A nanobody against a bacterial DUF3592 domain

The target, a DUF3592 domain-containing protein from a Betaproteobacteria bacterium: MKRLIPLMLLPWIGYAISGEITKQYWFDGEVERMGNETRFSTLMVTYQQTIDPNKRVNCTVFNKNGKTIAGASKRSSAYIAHLSFKLKDKYRYQQVEVACE

The starting nanobody: QVQLVQSGGGLVQAGGSLRLSCAASVRIVKITALGWYRQAPGKQRELVADIFSDGDISYADSGKGRFTISRDNAKNTVYLQMNRLKPEDTAVYYCHALWFTDDVEFAWGQGTQVTVSS

A model of the two together, with the target as the first chain:
């Protein structure tokens, strides 16, 4: 039996044309807690689009299994928005996916 | 609120040099990323160079090897040294700052025209 390719891969590719993530990087911002050492890092995303100079951009972060782990919203200036996500440090060493609209 | 005041643009012949300056209203050691974008007529604004609070620097390919970003913390100023200028470097150059409060914030300078004649 051939496995079905998820339909949302095709629409996702098409939607990237109107805007794109131009930079994505981790910024140091660790918090350690006594007795339960949970460390956090900040994922930074720059998104640039062609729709409206002040468009409100919404971005979602997914883990390797496709589960939503964070969301953020930011108003653009000159078609550019910078968004940040405070994430558990373990996601720094996993392949996360970011989608913006 | 961070204010960014630019200086140093102008007209220069191809092969010439210019130095752009951008003074911040806050201590630049508190700014996470500080740098420069540019926008040519009919084109989107694009990153040229930035310098992070930890000292990391990045350059866009278009200016790599010709442009040098630096900062002077005592003067709260970031500089872009542009050498071997080409007509395609003609654009409005915008200082850009990115910092954190509870969330990421960012601001633009007023822009300065750089015109490179052939």
């Amino acid at each position: 039996m051939k496995r079905l390719i998820p339909l949302m891969l095709l629409p996702w590719i098409g939607y990237a044309i109107s805007g794109e993530i131009t930079k994505q990087y981790w910024f140091d911002g660790e918090v350690e807690r006594m007795g339960n050492e949970t460390r956090f890092s900040t994922l930074m995303v720059t998104y640039q689009q062609t729709i409206d100079p002040n468009k409100r951009v919404n971005c979602t972060v997914f883990n390797k299994n496709g589960k939503t782990i964070a969301g953020a919203s930011k108003r653009s200036s000159a078609y550019i928005a910078h968004l940040s996500f405070k994430l558990k440090d373990k996601y720094r060493y996993q392949q996360v996916e970011v989608a913006c609209e | 609120q961070v204010q960014l005041v630019q200086s140093g643009g102008g007209l220069v012949q191809a092969g010439g040099s210019l130095r752009l300056s951008c003074a911040a209203s806050v201590r630049i050691v508190k700014i996470t990323a500080l740098g420069w974008y540019r926008q040519a007529p009919g084109k989107q604004r694009e990153l040229v160079a930035d310098i992070f609070s930890d000292g990391d620097i990045s350059y866009a390919d278009s200016g790599k090897g010709r442009f040098t970003i630096s900062r002077d913390n005592a003067k709260n100023t970031v500089y872009l040294q542009m050498n071997r200028l080409k007509p395609e470097d003609t654009a409005v150059y915008y200082c850009h700052a990115l910092w954190f409060t509870d969330d990421v914030e960012f601001a633009w300078g007023q822009g300065t025209q750089v015109t490179v004649s052939s």

Residues are numbered sequentially along each chain, without an antibody numbering scheme. All structures and changes in binding described here were computed, not measured.

The site was a face of strands and neighbouring loops. At one end, the binder's CDR1 and CDR2 met target Lys23, Tyr25 and Phe27. CDR3 lay across target Met44, His82 and Ser84 and reached Lys74, while framework residues rested on target Gln48 and Ile80. Each mutant was compared with its parent, the best design up to that point, and every mutation was in the binder.

1. Threonine 32 to valine, isoleucine 57 to threonine and phenylalanine 106 to aspartate together left predicted affinity about the same. Val32 still touched target Phe27, and position 57 made no lasting contact in either form. Asp106 stayed against target His82 but lacked the ring's contacts with Lys74 and Ser77. The parent was retained.

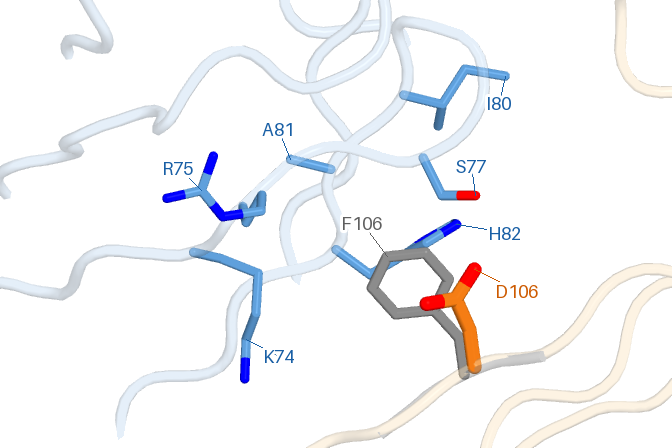
Phenylalanine 106 to aspartate near target Lys74, Ser77 and His82, with the old side chain gray, the new one orange and target residues blue. Only one of the repeated predictions is pictured each time, with dashes for its possible hydrogen bonds; only those that persist from model to model count as bonds in the text.

2. With phenylalanine 100 to proline, aspartate 103 to serine and phenylalanine 106 to tyrosine, predicted affinity was far lower. The complex could not be modelled reliably. In the parent, Phe100 had covered target Phe27, Thr42, Met44 and Ser84, and Asp103 had formed a salt bridge with target Lys74. Proline constrains a loop and serine has no charge, but no single cause could be assigned.

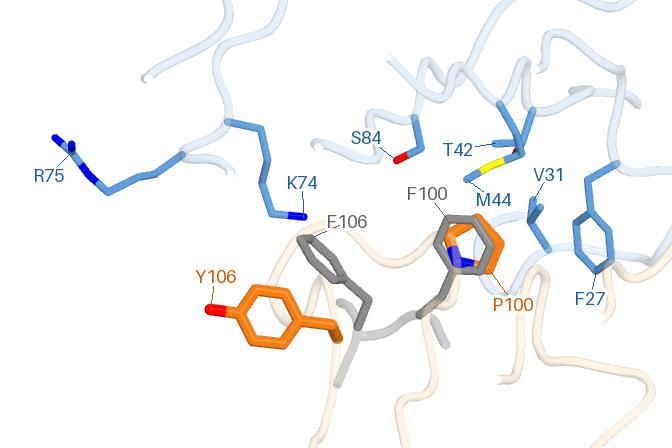
Phenylalanine 100 to proline and phenylalanine 106 to tyrosine, with target Phe27, Met44, Lys74 and Ser84.

3. Phenylalanine 100 to arginine, alone, lowered predicted affinity. The arginine formed a salt bridge with target Glu30 and a hydrogen bond to Thr42. In this parent, those polar contacts apparently did not repay the loss of the ring's packing on target Phe27 and Met44.

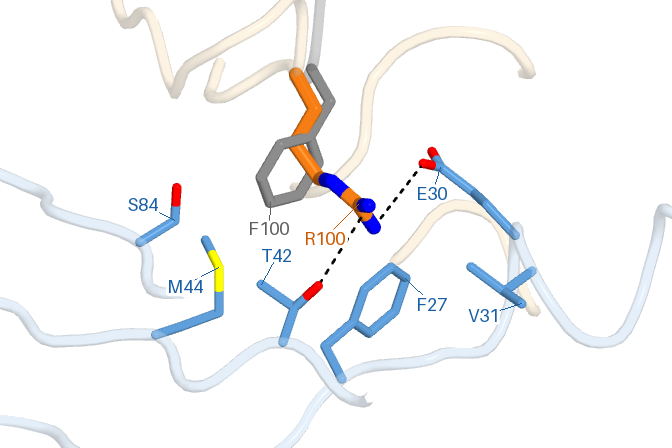
Phenylalanine 100 to arginine, with target Phe27, Glu30, Thr42 and Met44.

4. Leucine 98 to tyrosine, valine 104 to alanine and phenylalanine 106 to tyrosine gave much lower predicted affinity, and the binder's placement became uncertain. Leu98 and Val104 had both rested on target Met44 and His82. Enlarging one while shrinking the other may have spoiled that fit.

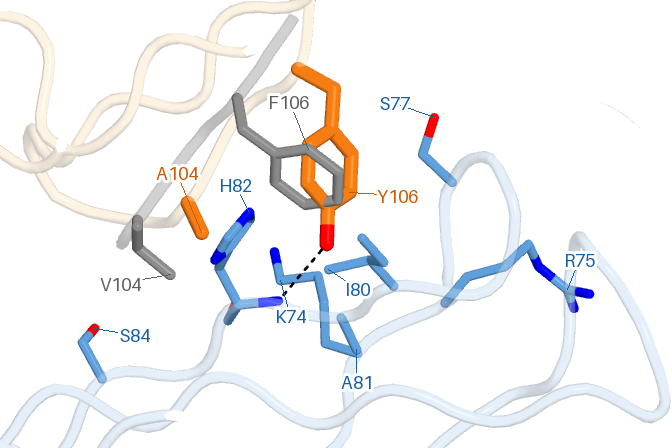
Valine 104 to alanine and phenylalanine 106 to tyrosine, with target Lys74, His82 and Ser84.

5. Threonine 32 to isoleucine raised predicted affinity. The threonine in CDR1 had touched only target Phe27, whereas isoleucine also reached Tyr25 and Met44. A larger, nonpolar side chain probably filled this hydrophobic patch better. Binder Lys30 also gained a salt bridge with target Glu30. This mutant became the parent.

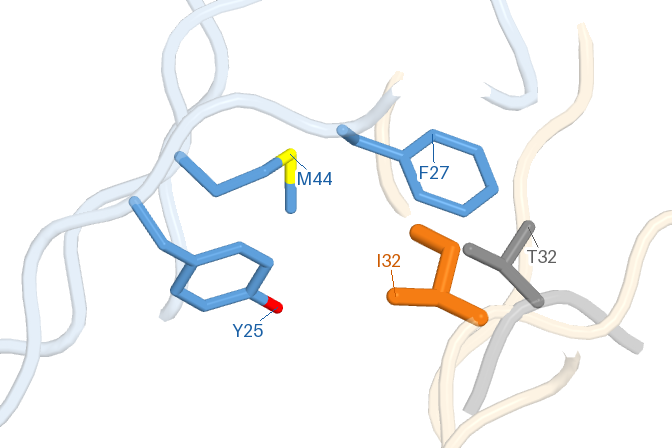
Threonine 32 to isoleucine, with target Tyr25, Phe27 and Met44.

6. The next mutant combined histidine 96 to tyrosine, phenylalanine 100 to arginine and phenylalanine 106 to serine, and its predicted affinity was higher. Tyr96 and Ser106 only grazed target His82, giving up a hydrogen bond and packing. Arg100 formed a salt bridge with target Glu30, in place of binder Lys30, and a hydrogen bond to target Ser84. Unlike in mutant 3, Ile32 was present to cover target Phe27 and Met44, which may have freed position 100 for a polar role. The gain belonged to the set, and all three mutations were carried forward.

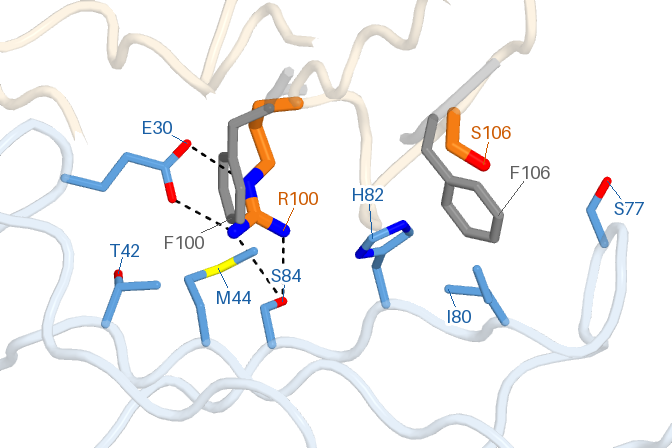
Phenylalanine 100 to arginine and phenylalanine 106 to serine, with target Glu30, His82 and Ser84.

7. For aspartate 56 to tyrosine, predicted affinity was higher. The aspartate in CDR2 had made no stable contact, but the new ring lay against target Tyr25. Binder Asp54 also gained packing and a hydrogen bond with that residue, suggesting that the loop as a whole sat better. This mutant became the parent.

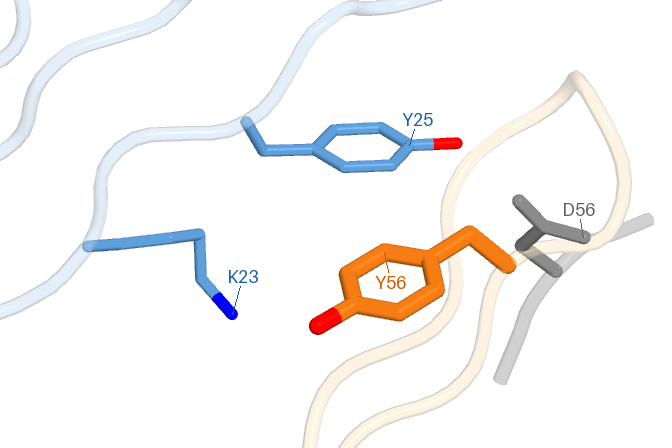
Aspartate 56 to tyrosine, with target Lys23 and Tyr25.

8. Isoleucine 32 to glutamate, tyrosine 56 to phenylalanine and leucine 98 to valine lowered predicted affinity sharply. Glu32 lost target Met44 and set a charge against Phe27, while Phe56 no longer held target Tyr25. Val98 still met target His82. Either loss could have contributed, but the mutations were not separated.

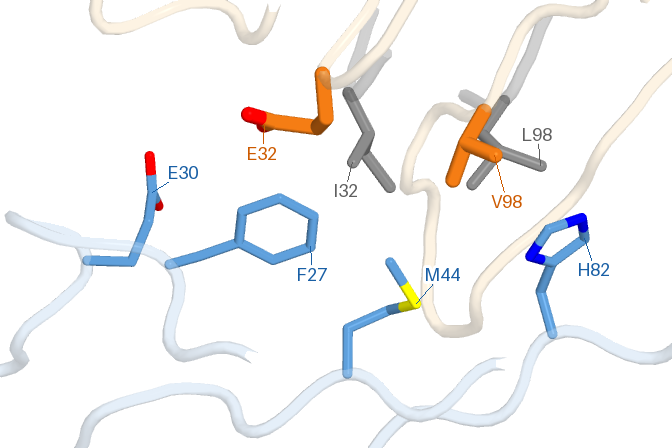
Isoleucine 32 to glutamate and leucine 98 to valine, with target Phe27, Met44 and His82.

9. Reverting arginine 100 to phenylalanine gave lower predicted affinity. The salt bridge to target Glu30 and the hydrogen bond to Ser84 disappeared, and the ring merely brushed Thr42 and Ser84, without regaining its original packing. Set beside mutant 3, this showed that the preferred residue depended on the rest of the binder.

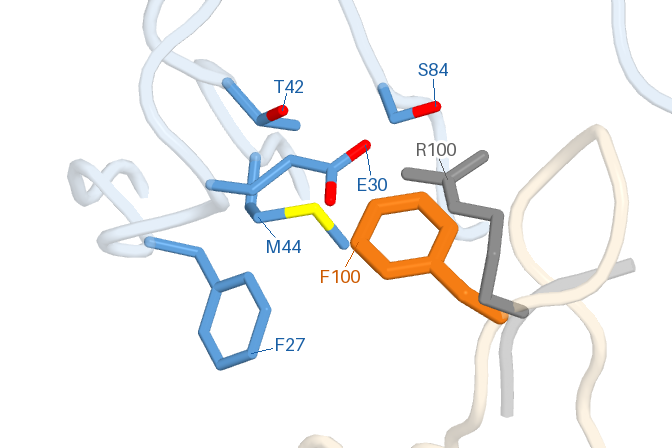
Arginine 100 to phenylalanine, with target Glu30, Thr42 and Ser84.

10. After isoleucine 32 to tyrosine, tyrosine 96 to asparagine and aspartate 103 to glutamine, predicted affinity fell steeply. No dependable binding geometry emerged. Tyrosine may have been too bulky for the place Ile32 occupied on target Phe27 and Met44, and neutral glutamine could not reproduce the salt bridge to target Lys74.

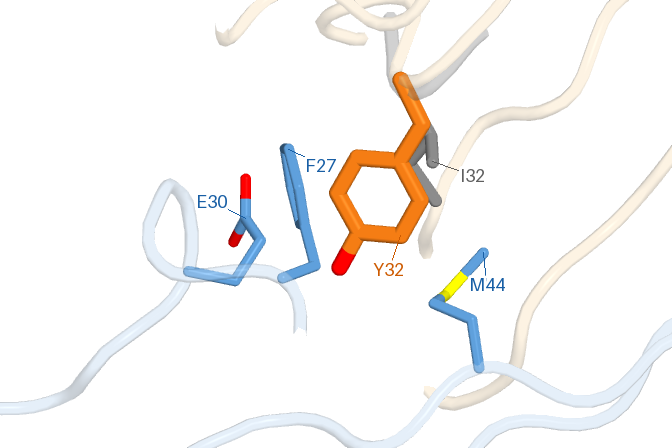
Isoleucine 32 to tyrosine, with target Phe27, Glu30 and Met44.

11. Phenylalanine 52 to valine reduced predicted affinity. The CDR2 ring had spanned target Lys23, Tyr25 and Phe27, and the smaller valine no longer reached Lys23. Binder Asp54 also lost its hold on target Tyr25 and Phe27, so the ring probably helped seat the loop.

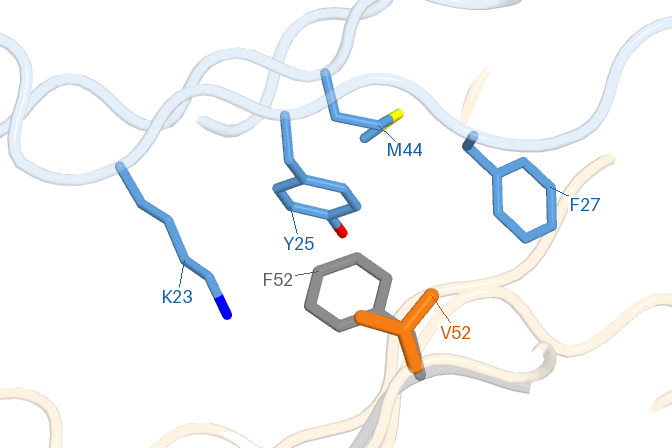
Phenylalanine 52 to valine, with target Lys23, Tyr25 and Phe27.

12. Serine 53 to phenylalanine produced a large drop in predicted affinity. The new ring packed against target Phe27, which serine had scarcely reached. However, binder Phe52 lost that same residue, and binder Asp54 lost target Tyr25. The added bulk seemed to displace more useful contacts.

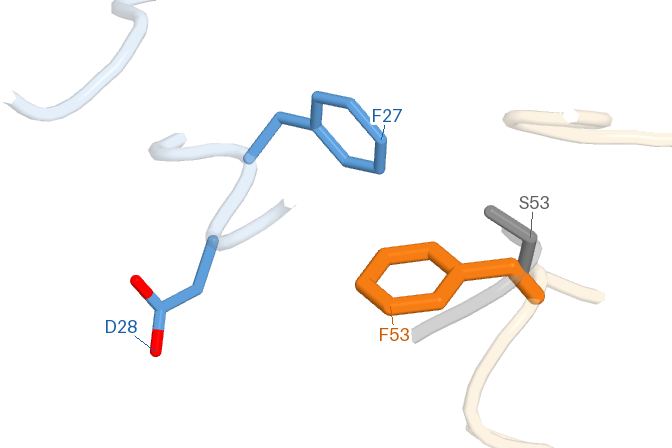
Serine 53 to phenylalanine, with target Phe27 and Asp28.

13. With aspartate 54 to leucine, predicted affinity was lower. The aspartate had sat near the like charge of target Asp28, but had also hydrogen-bonded to that residue's backbone and to Tyr25. Leucine touched only target Asp28 and Gly29, and binder Tyr56 lost its contact with target Tyr25. The hydrogen bonds apparently outweighed any repulsion.

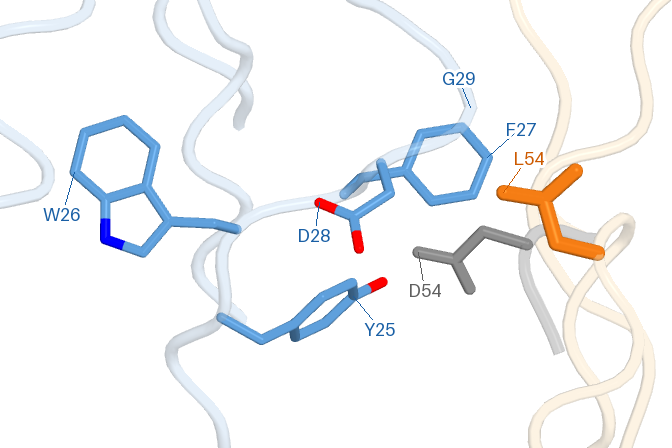
Aspartate 54 to leucine, with target Tyr25, Phe27, Asp28 and Gly29.

14. Restoring serine 106 to phenylalanine made little difference to predicted affinity. The ring packed on target Ser77 and His82, while binder Gln44 and Arg45 lost packing on target Thr50 and Ile80, respectively. These changes may have cancelled, and the serine was kept.

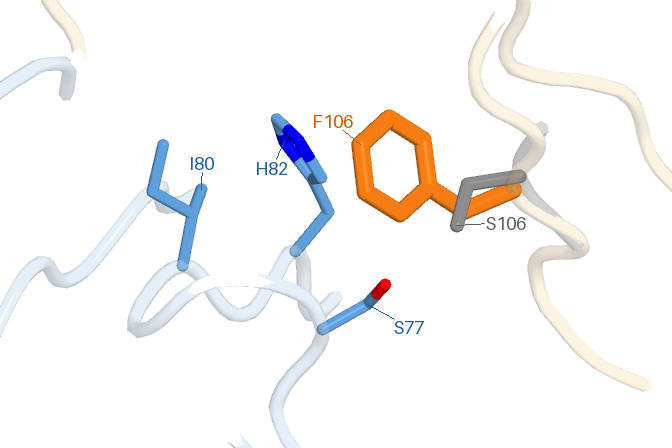
Serine 106 to phenylalanine, with target Ser77, Ile80 and His82.

15. Tyrosine 96 to threonine left predicted affinity essentially unchanged. The tyrosine had only skimmed target His82, so threonine, which made no persistent contact, had little to lose. The parent stood.

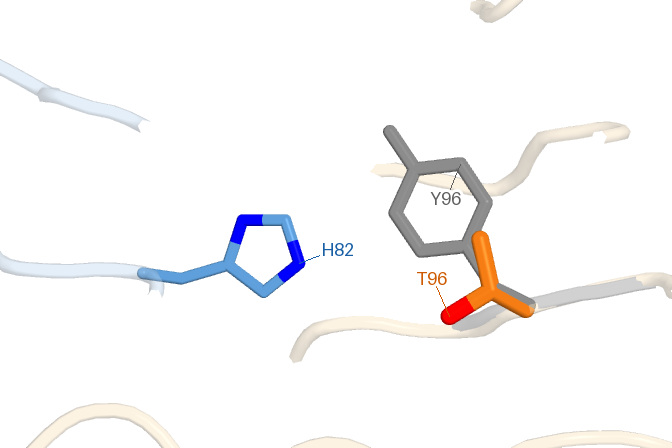
Tyrosine 96 to threonine, with target His82.

16. For leucine 98 to histidine, predicted affinity was far lower. Both residues packed on target His82, and the contacts did not explain the size of the loss. A polar ring may have fitted this part of CDR3 less well than leucine.

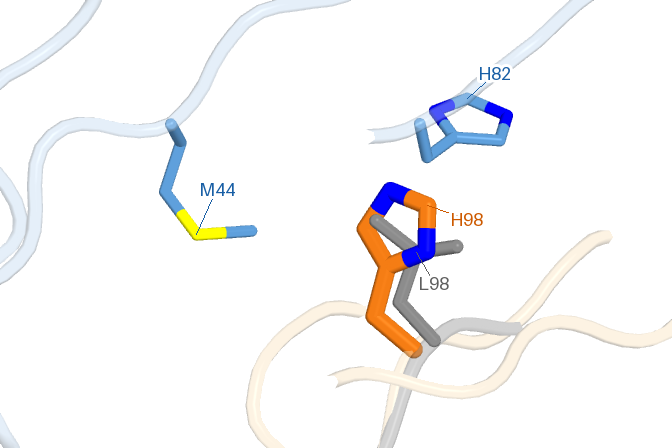
Leucine 98 to histidine, with target Met44 and His82.

17. Aspartate 50 to glutamate, aspartate 54 to isoleucine and arginine 100 to isoleucine together gave much lower predicted affinity. Glu50 kept the salt bridge to target Lys23, but Ile54 had no steady contact, and Ile100 traded the bonds to target Glu30 and Ser84 for packing on Phe27. Binder Phe52 and Tyr56 also lost contacts. The result agreed with mutants 9 and 13, without revealing the effect of Glu50.

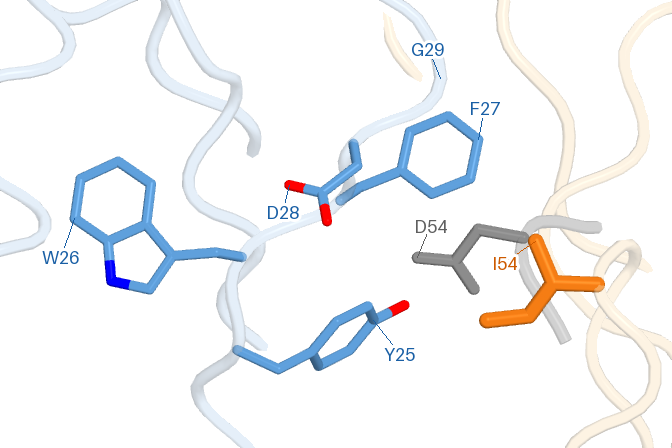
Aspartate 54 to isoleucine, with target Tyr25, Phe27 and Asp28.

The best design was mutant 7, which differed from the start by Ile32, Tyr56, Tyr96, Arg100 and Ser106. Its predicted affinity was far higher than that of the starting nanobody, and its interface was modelled with confidence.

Its sequence was: QVQLVQSGGGLVQAGGSLRLSCAASVRIVKIIALGWYRQAPGKQRELVADIFSDGYISYADSGKGRFTISRDNAKNTVYLQMNRLKPEDTAVYYCYALWRTDDVESAWGQGTQVTVSS

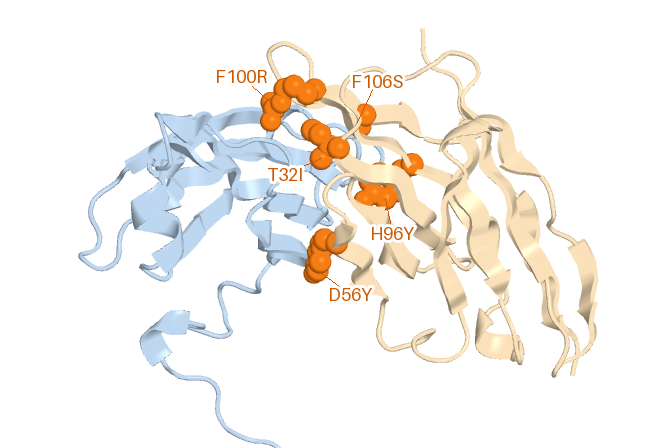
The final complex, with the target pale blue, the binder pale orange and side chains that differ from the start as orange spheres.

The predictions favored close coverage of target Tyr25, Phe27 and Met44, using a branched hydrophobic residue at binder position 32 and aromatic rings at 52 and 56. Within CDR2, they preferred a small residue at 53 and a hydrogen-bonding aspartate at 54. In CDR3, they favored leucine at 98 against target His82 and, once the other mutations were in place, arginine at 100 facing target Glu30.

The best model also paired binder Asp50 with target Lys23 and binder Asp103 with target Lys74, and rested framework Tyr37, Arg45 and Trp108 on target Ile80, although none of these was tested alone. Binder positions 96 and 106 tolerated both large and small side chains. The predictions argued against bulk at 53, valine at 52, histidine at 98, and replacing the polar contacts of 54 and 100 with hydrophobic ones.